Reshaping a nanobody against an archaeal acylphosphatase

The starting design is a 125-residue nanobody that sits against a strand and a neighboring helix of an archaeal acylphosphatase. Structures and binding outcomes here are all predictions, with no affinity measurement behind them.

Target sequence: MIRAHVIFEGKVQGVYFRAFVKKISDEMGINGWVKNLSDGNVEAVFEGEKDIVEKVIERCSTEHPRAIVRNTKISWEEPEHIIGFEIKY

Starting nanobody: QVQLVESGGGLVQTGGSLRLSCAASGRTFSDDAMGWFRQAPGKEREFVSSIGGRGNIQFYANSVKGRFTISRDNAKNTVYLQMNSLKAEDTAVYYCAAGDDEYPSLTDPNRADYWGQGTQVTVSS

Folding the sequences together gives this model.
Amino acid sequence: MIRAHVIFEGKVQGVYFRAFVKKISDEMGINGWVKNLSDGNVEAVFEGEKDIVEKVIERCSTEHPRAIVRNTKISWEEPEHIIGFEIKY
Amino acid sequence: QVQLVESGGGLVQTGGSLRLSCAASGRTFSDDAMGWFRQAPGKEREFVSSIGGRGNIQFYANSVKGRFTISRDNAKNTVYLQMNSLKAEDTAVYYCAAGDDEYPSLTDPNRADYWGQGTQVTVSS
Repeated sequence: MIRAHVIFEGKVQGVYFRAFVKKISDEMGINGWVKNLSDGNVEAVFEGEKDIVEKVIERCSTEHPRAIVRNTKISWEEPEHIIGFEIKY
Repeated sequence: QVQLVESGGGLVQTGGSLRLSCAASGRTFSDDAMGWFRQAPGKEREFVSSIGGRGNIQFYANSVKGRFTISRDNAKNTVYLQMNSLKAEDTAVYYCAAGDDEYPSLTDPNRADYWGQGTQVTVSS
């Protein structure tokens, strides 16, 4: 069980990116949240098994058909044991 | 012969900035994670930052996130560490590392296959 704090930088708002992140997280059983930042980037937290969290982040960074994710910045944190994955507004 | 050669270390005041470079030779690392570790006197070598082969996915230790930025230029086979807002606790020898793992989770020094010689960074008040 690990927690990743992630900033997705690029053209990531206004393209349904948060819904995409939630969809992938739900499919792979990863808990956490995702929200837009005022600077145009997207912040997310992912909790789960390390290998699965890393795969979720990779898919979020590369698979959206319209977003341009130029940088994905990741750091590890202590888990908060979040249940479910939500979009924060 | 694979070599990782660090440069850009030095003495800087608290709040200052340095940019480290690590030039790789002997093979291409464009598909491999590269990164930075550091070792202060009397402490174990610790993870600082790593970057995946394509350069778009980066990892940071909590102690440096928001202050340090890792990047790479695959045409030059080189990885960089931009260090801003430096603190006394950033004083260490900084080592460049590379592994065979495509995913940029080079956060465990035991997974690094190649190491540089290290460059000293000293932050004084």

Residues are numbered sequentially along each chain, not by an antibody convention. CDR2 and the adjoining framework pair with the target strand through backbone hydrogen bonds: binder N56 with target T72, Q58 with T72 and I74, and Y60 with I74. Binder F59 rests on target I74 and W76, while binder K65 forms a salt bridge with target E77. From CDR3, Y103 reaches E54 on the target helix. Every mutation is made in the nanobody, and each mutant is compared with the incumbent, the best design so far.

The first mutant, Q58M in CDR2, is predicted to bind the target worse. The glutamine donates or accepts a hydrogen bond at target N71, a role that methionine is ill equipped to fill. The mutant has no reliable pose, however, so that explanation is tentative.

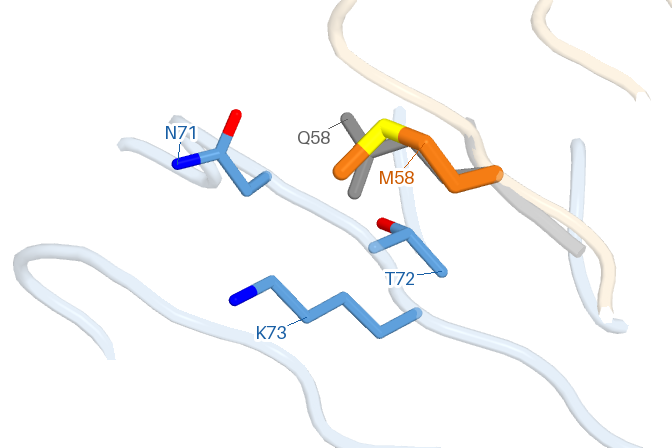
Q58M beside target N71, T72 and K73, with the old side chain gray, the new one orange and target residues blue. Here and below, any dashes link polar atoms that lie close in one sampled model; the discussion ignores those that don't recur across predictions.

Grafting I57T and F59M onto the incumbent greatly loosens its predicted grip. In CDR2, I57 grazes target S61, T72 and I74, and F59 covers target I74 and W76. Losing hydrophobic bulk and an aromatic ring may be costly, but the mutant's placement is too uncertain to show how.

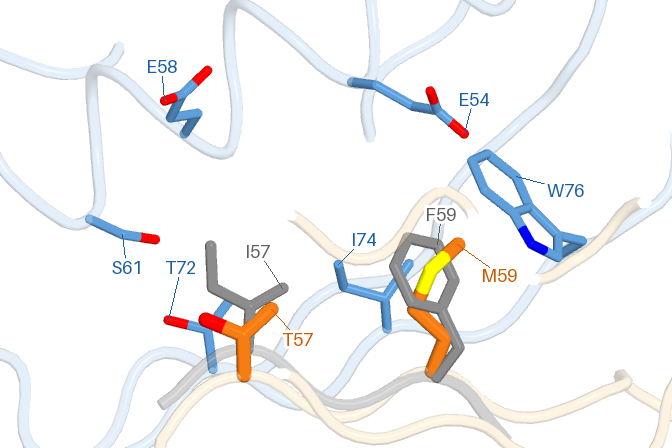
I57T and F59M with target E54, E58, S61, T72, I74 and W76.

The CDR3 mutant E102R is expected to bind more strongly and becomes the incumbent. Neither side chain makes a lasting contact with the target. Reversing the charge plausibly helps at a distance, since the nearby target helix carries the acidic E54 and E58.

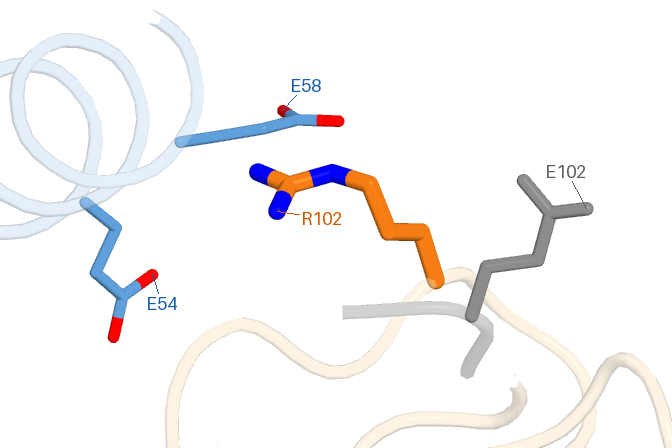
E102R near target E54 and E58.

With F59G and R102Y, predicted binding is much worse. Glycine strips away the ring that lies on target I74 and W76, and tyrosine removes the newly acquired positive charge. No dependable pose emerges, and either loss could be responsible.

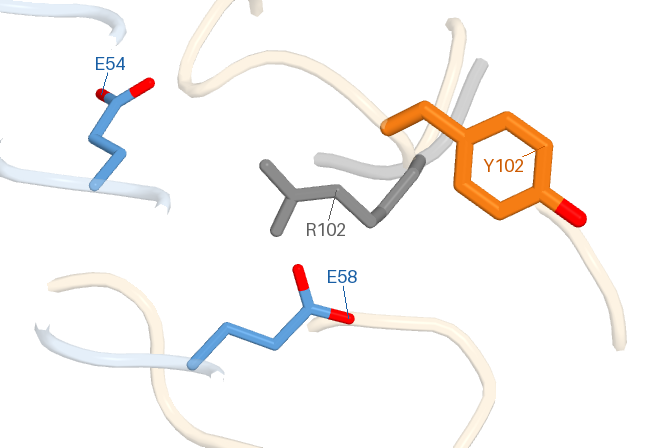
R102Y near target E54 and E58, with the mutant laid onto the earlier design's pose.

Adding G52N in CDR2 and P104L in CDR3 improves the modelled grip, and both are carried forward. Position 52 has no steady target contact before or after. Where proline only brushes target E54, leucine packs against it, and binder K65 now also packs on target S75. The leucine offers the more visible explanation, although the two mutations are not tested apart.

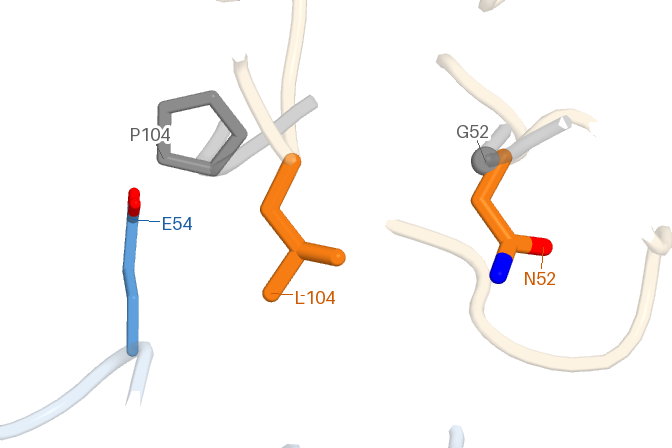
P104L and G52N with target E54.

The mutant carrying Q58L and F59V is predicted to bind less strongly than the incumbent. Leucine keeps the backbone pairing and leans on target K73, but gives up the hydrogen bond to target N71. Valine still meets target I74 and W76, with a smaller surface. Binder L104 gains contact with the target's I57, while binder Y60 slips off target K73.

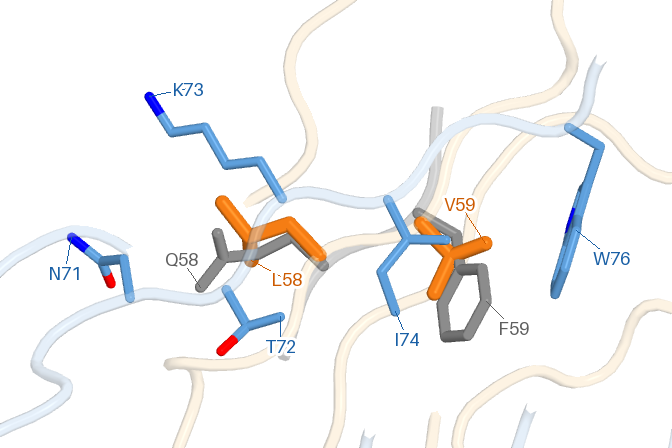
Q58L and F59V with target N71, T72, K73, I74 and W76.

For I57H with T107I, the prediction is worse binding. Histidine adds hydrogen bonds to target E58 and T72, while in CDR3 isoleucine trades the threonine's hydrogen bond to target K50 for packing on target W76. New contacts need not be a net gain, perhaps because polar groups must shed water to form them.

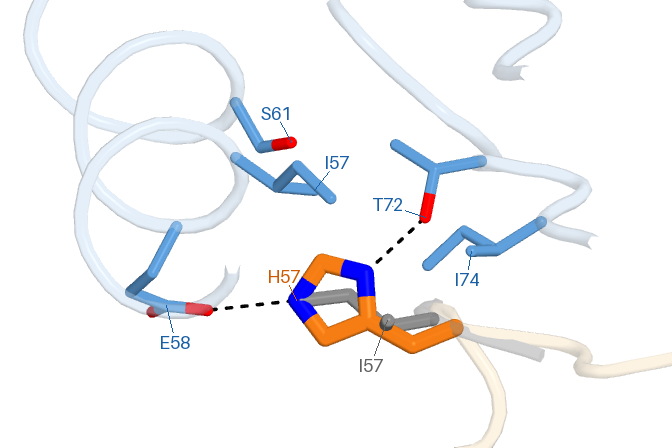
Binder mutation I57H with the target's I57, E58, S61, T72 and I74.

Introducing I57S and S105R sharply loosens the computed grip. Serine only skims target N71 and T72, and the arginine in CDR3 remains as marginal to target E54 as the serine it replaces. The damage appears among the neighbors: binder Y60 loses its packing on target K73, and binder L104 on target E54.

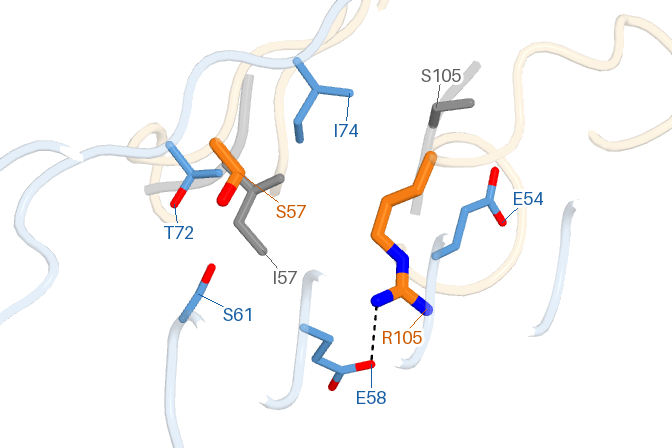
S105R and I57S with target E54, E58, S61, T72 and I74.

The I57L and S105P mutant is also expected to bind far less strongly. Locally it looks snugger, with leucine against target T72 and proline against target E54. Yet binder Y60 and L104 lose the same packing again, suggesting that altered side-chain branching or a stiffer loop disturbs the surrounding fit.

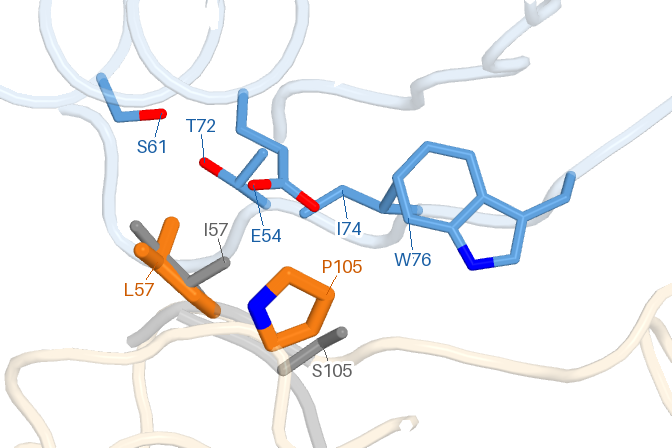
I57L and S105P with target E54, S61, T72, I74 and W76.

On its own, F59I gives worse predicted binding. Isoleucine still touches target I74 and W76, but binder Y60 no longer packs on target K73. Hydrophobicity alone seems insufficient here, and the broad, flat ring probably fits this patch better.

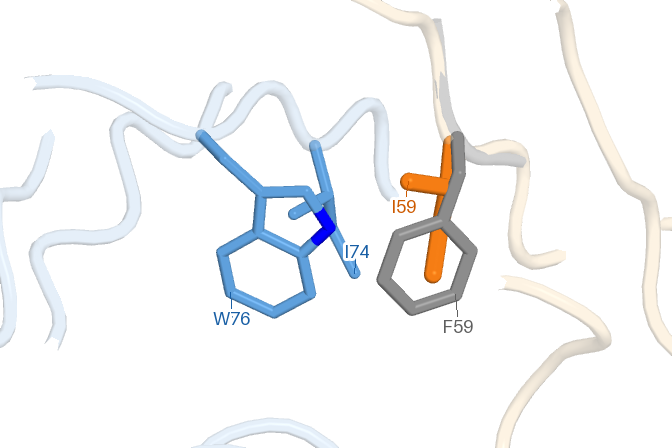
F59I with target I74 and W76.

Placing G55R in CDR2 greatly weakens the modelled grip. Glycine scarcely meets target N71, whereas arginine forms a salt bridge with target E58 and packs on target T62. Binder N56 and Q58 also gain contacts, with target N71 and K73 respectively. None of this explains the decline, though the loop may need a backbone shape that glycine adopts easily.

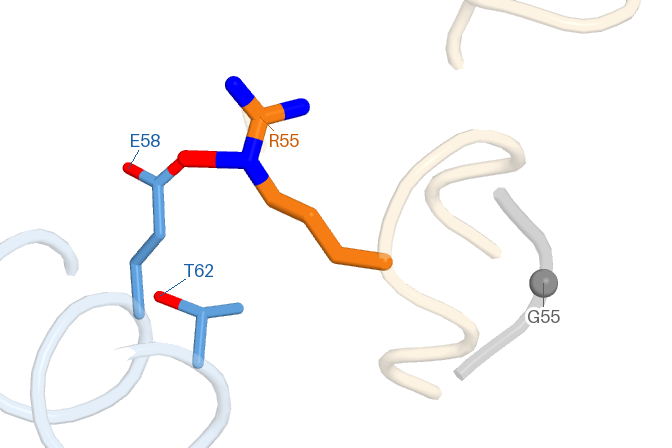
G55R with target E58 and T62, with the old binder laid onto the new pose.

The single mutant I57A is predicted to bind far less strongly than the incumbent. Alanine retains faint contact with target T72 and I74 but not S61, and binder Y60 comes off target K73. Since the isoleucine itself touches the target so lightly, its value may lie in holding CDR2 in shape.

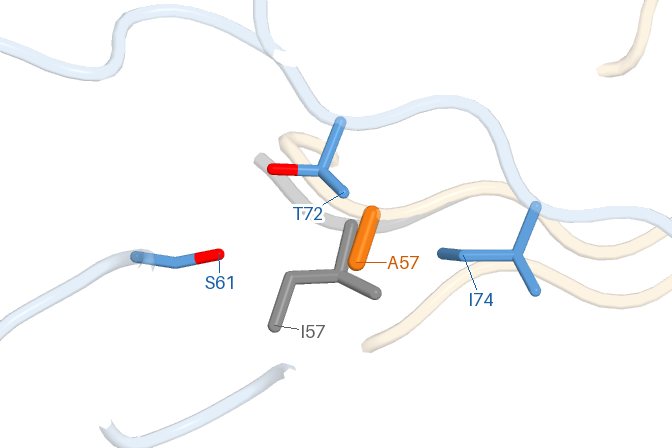
I57A with target S61, T72 and I74.

Combining F59A with L104M gives worse computed binding. Methionine spreads beyond target E54 to the target's I57, E58 and I74, but alanine cannot reach target W76. Binder Y60 also loses its packing on target K73, and binder K65 its hydrogen bond to target S75. The wider reach of CDR3 apparently fails to offset these losses along the strand.

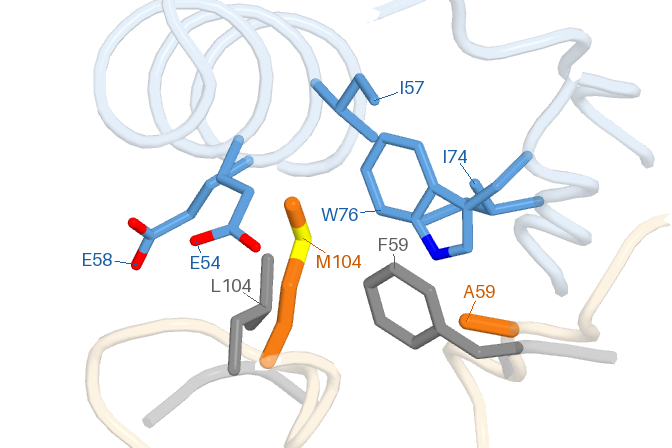
L104M and F59A with the target's E54, I57, E58, I74 and W76.

Grafting D113L into CDR3 improves the predicted grip, and this mutant becomes the incumbent. Neither residue has a stable target contact, although binder I57 now packs on target S61. The effect is presumably indirect, through loop shape or the removal of another negative charge from a loop facing an acidic helix.

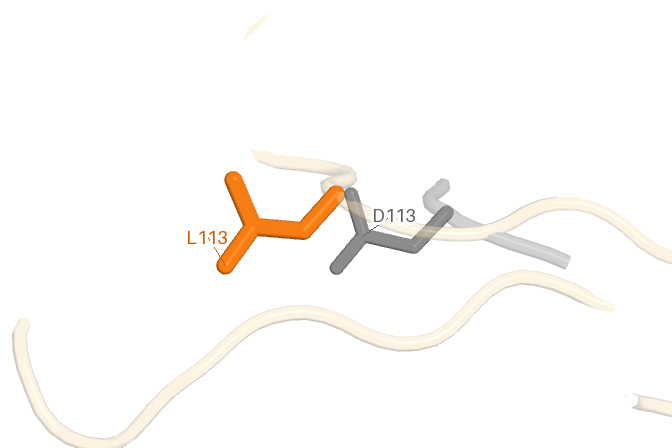
D113L, with no target residue close enough to be drawn.

The CDR3 mutant with S105R and R111L is expected to bind less strongly. In the current incumbent, S105 hydrogen-bonds to target E54, and R111 forms salt bridges with target D51 and E54. Leucine abandons those bridges. The new arginine pairs with E54 but brings its charge close to target K50, a likely repulsion. Binder I57 and L104 also lose their packing on the helix.

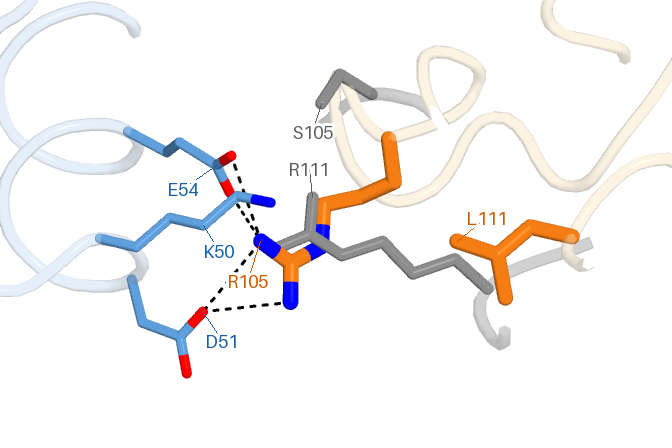
S105R and R111L with target K50, D51 and E54.

Pairing Q58M with L104F makes predicted binding much worse. Methionine preserves the backbone pairing and exchanges the hydrogen bond to target N71 for packing on N71 and K73. Phenylalanine meets target E54 and E58, as leucine does. Binder I57 pulls away from target S61 and binder T107 from target W76, possibly because the bulkier ring shifts the fit.

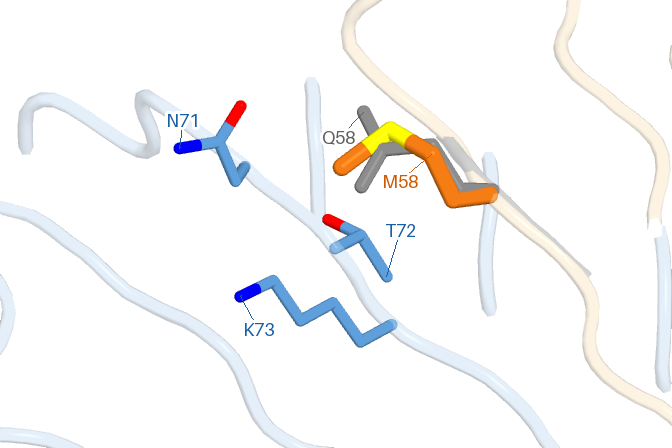
Q58M with target N71, T72 and K73.

Introducing Q58M with T107S improves the modelled grip, and both mutations are kept. Methionine again lies on target N71 and K73. Serine hydrogen-bonds to target W76 in place of the threonine's bond to K50, and still packs on W76. Binder framework residues also close on that tryptophan, F47 by packing and Y60 by a backbone hydrogen bond, though binder K65 loses its hydrogen bond to target S75. The smaller serine may permit this closer approach, but it is never tested alone, and the differing results with Q58M suggest that context matters.

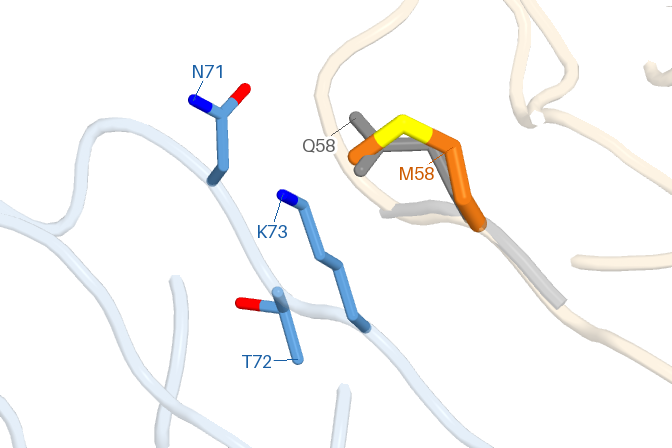
Q58M beside target N71, T72 and K73.

The S105D mutant is predicted to bind far less strongly than the incumbent. A hydroxyl that hydrogen-bonds to target E54 gives way to a carboxylate, which probably repels it. Hydrogen bonds to target S75 and K50 return, but binder F47 and Y60 lose their hold on target W76, and binder F59 leaves target E54.

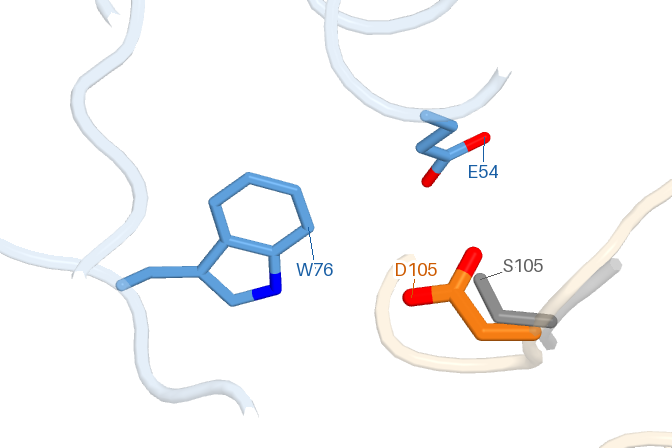
S105D with target E54 and W76.

With N56D and S105Y, computed binding is much worse. Aspartate adds negative charge where the binder backbone pairs with target T72, and tyrosine puts a large ring where serine bonds to target E54. The mutant has no trustworthy pose, so the cause remains unresolved.

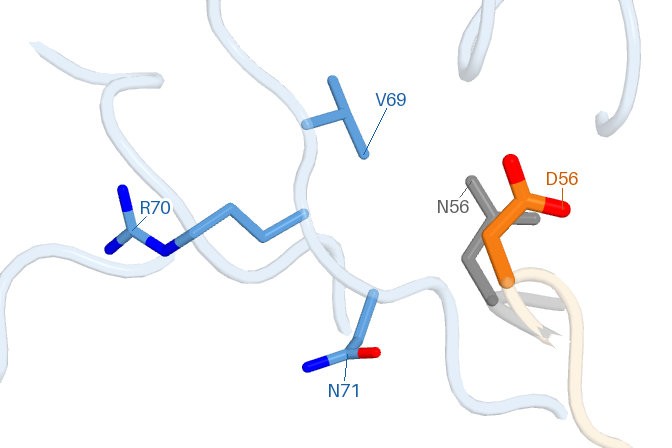
N56D with target V69, R70 and N71.

The best design overall carries G52N, Q58M, E102R, P104L, T107S and D113L. It is predicted to bind far better than the starting nanobody, and its interface is modelled with confidence.

Final nanobody: QVQLVESGGGLVQTGGSLRLSCAASGRTFSDDAMGWFRQAPGKEREFVSSINGRGNIMFYANSVKGRFTISRDNAKNTVYLQMNSLKAEDTAVYYCAAGDDRYLSLSDPNRALYWGQGTQVTVSS

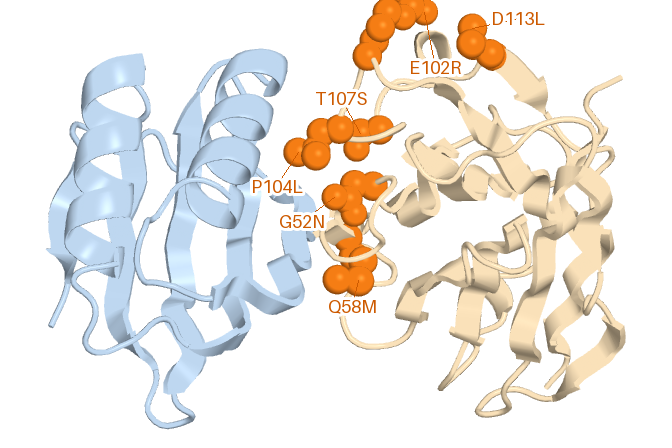
The final complex, with the target pale blue, the binder pale orange and side chains that differ from the start as orange spheres.

Along the target strand, the predictions favor backbone pairing by binder residues 56, 58 and 60 with T72, I74 and W76. They favor keeping glycine at binder position 55, isoleucine at 57 and phenylalanine at 59, with K65 opposite target E77. Target W76 is best surrounded by binder F47, F59 and a small hydroxyl side chain at 107, the last supported only in combination with methionine at 58.

Against the target helix, the predictions favor leucine at binder position 104 to pack on E54 and E58, serine at 105 to hydrogen-bond with E54, and arginine at 111 to pair with D51 and E54. Less negative charge in CDR3 also appears useful, even at 102 and 113, which make no steady contact. The changes to avoid are an acidic or bulky residue at 105, a smaller side chain at 57 or 59, and arginine at 55, however attractive its salt bridge looks.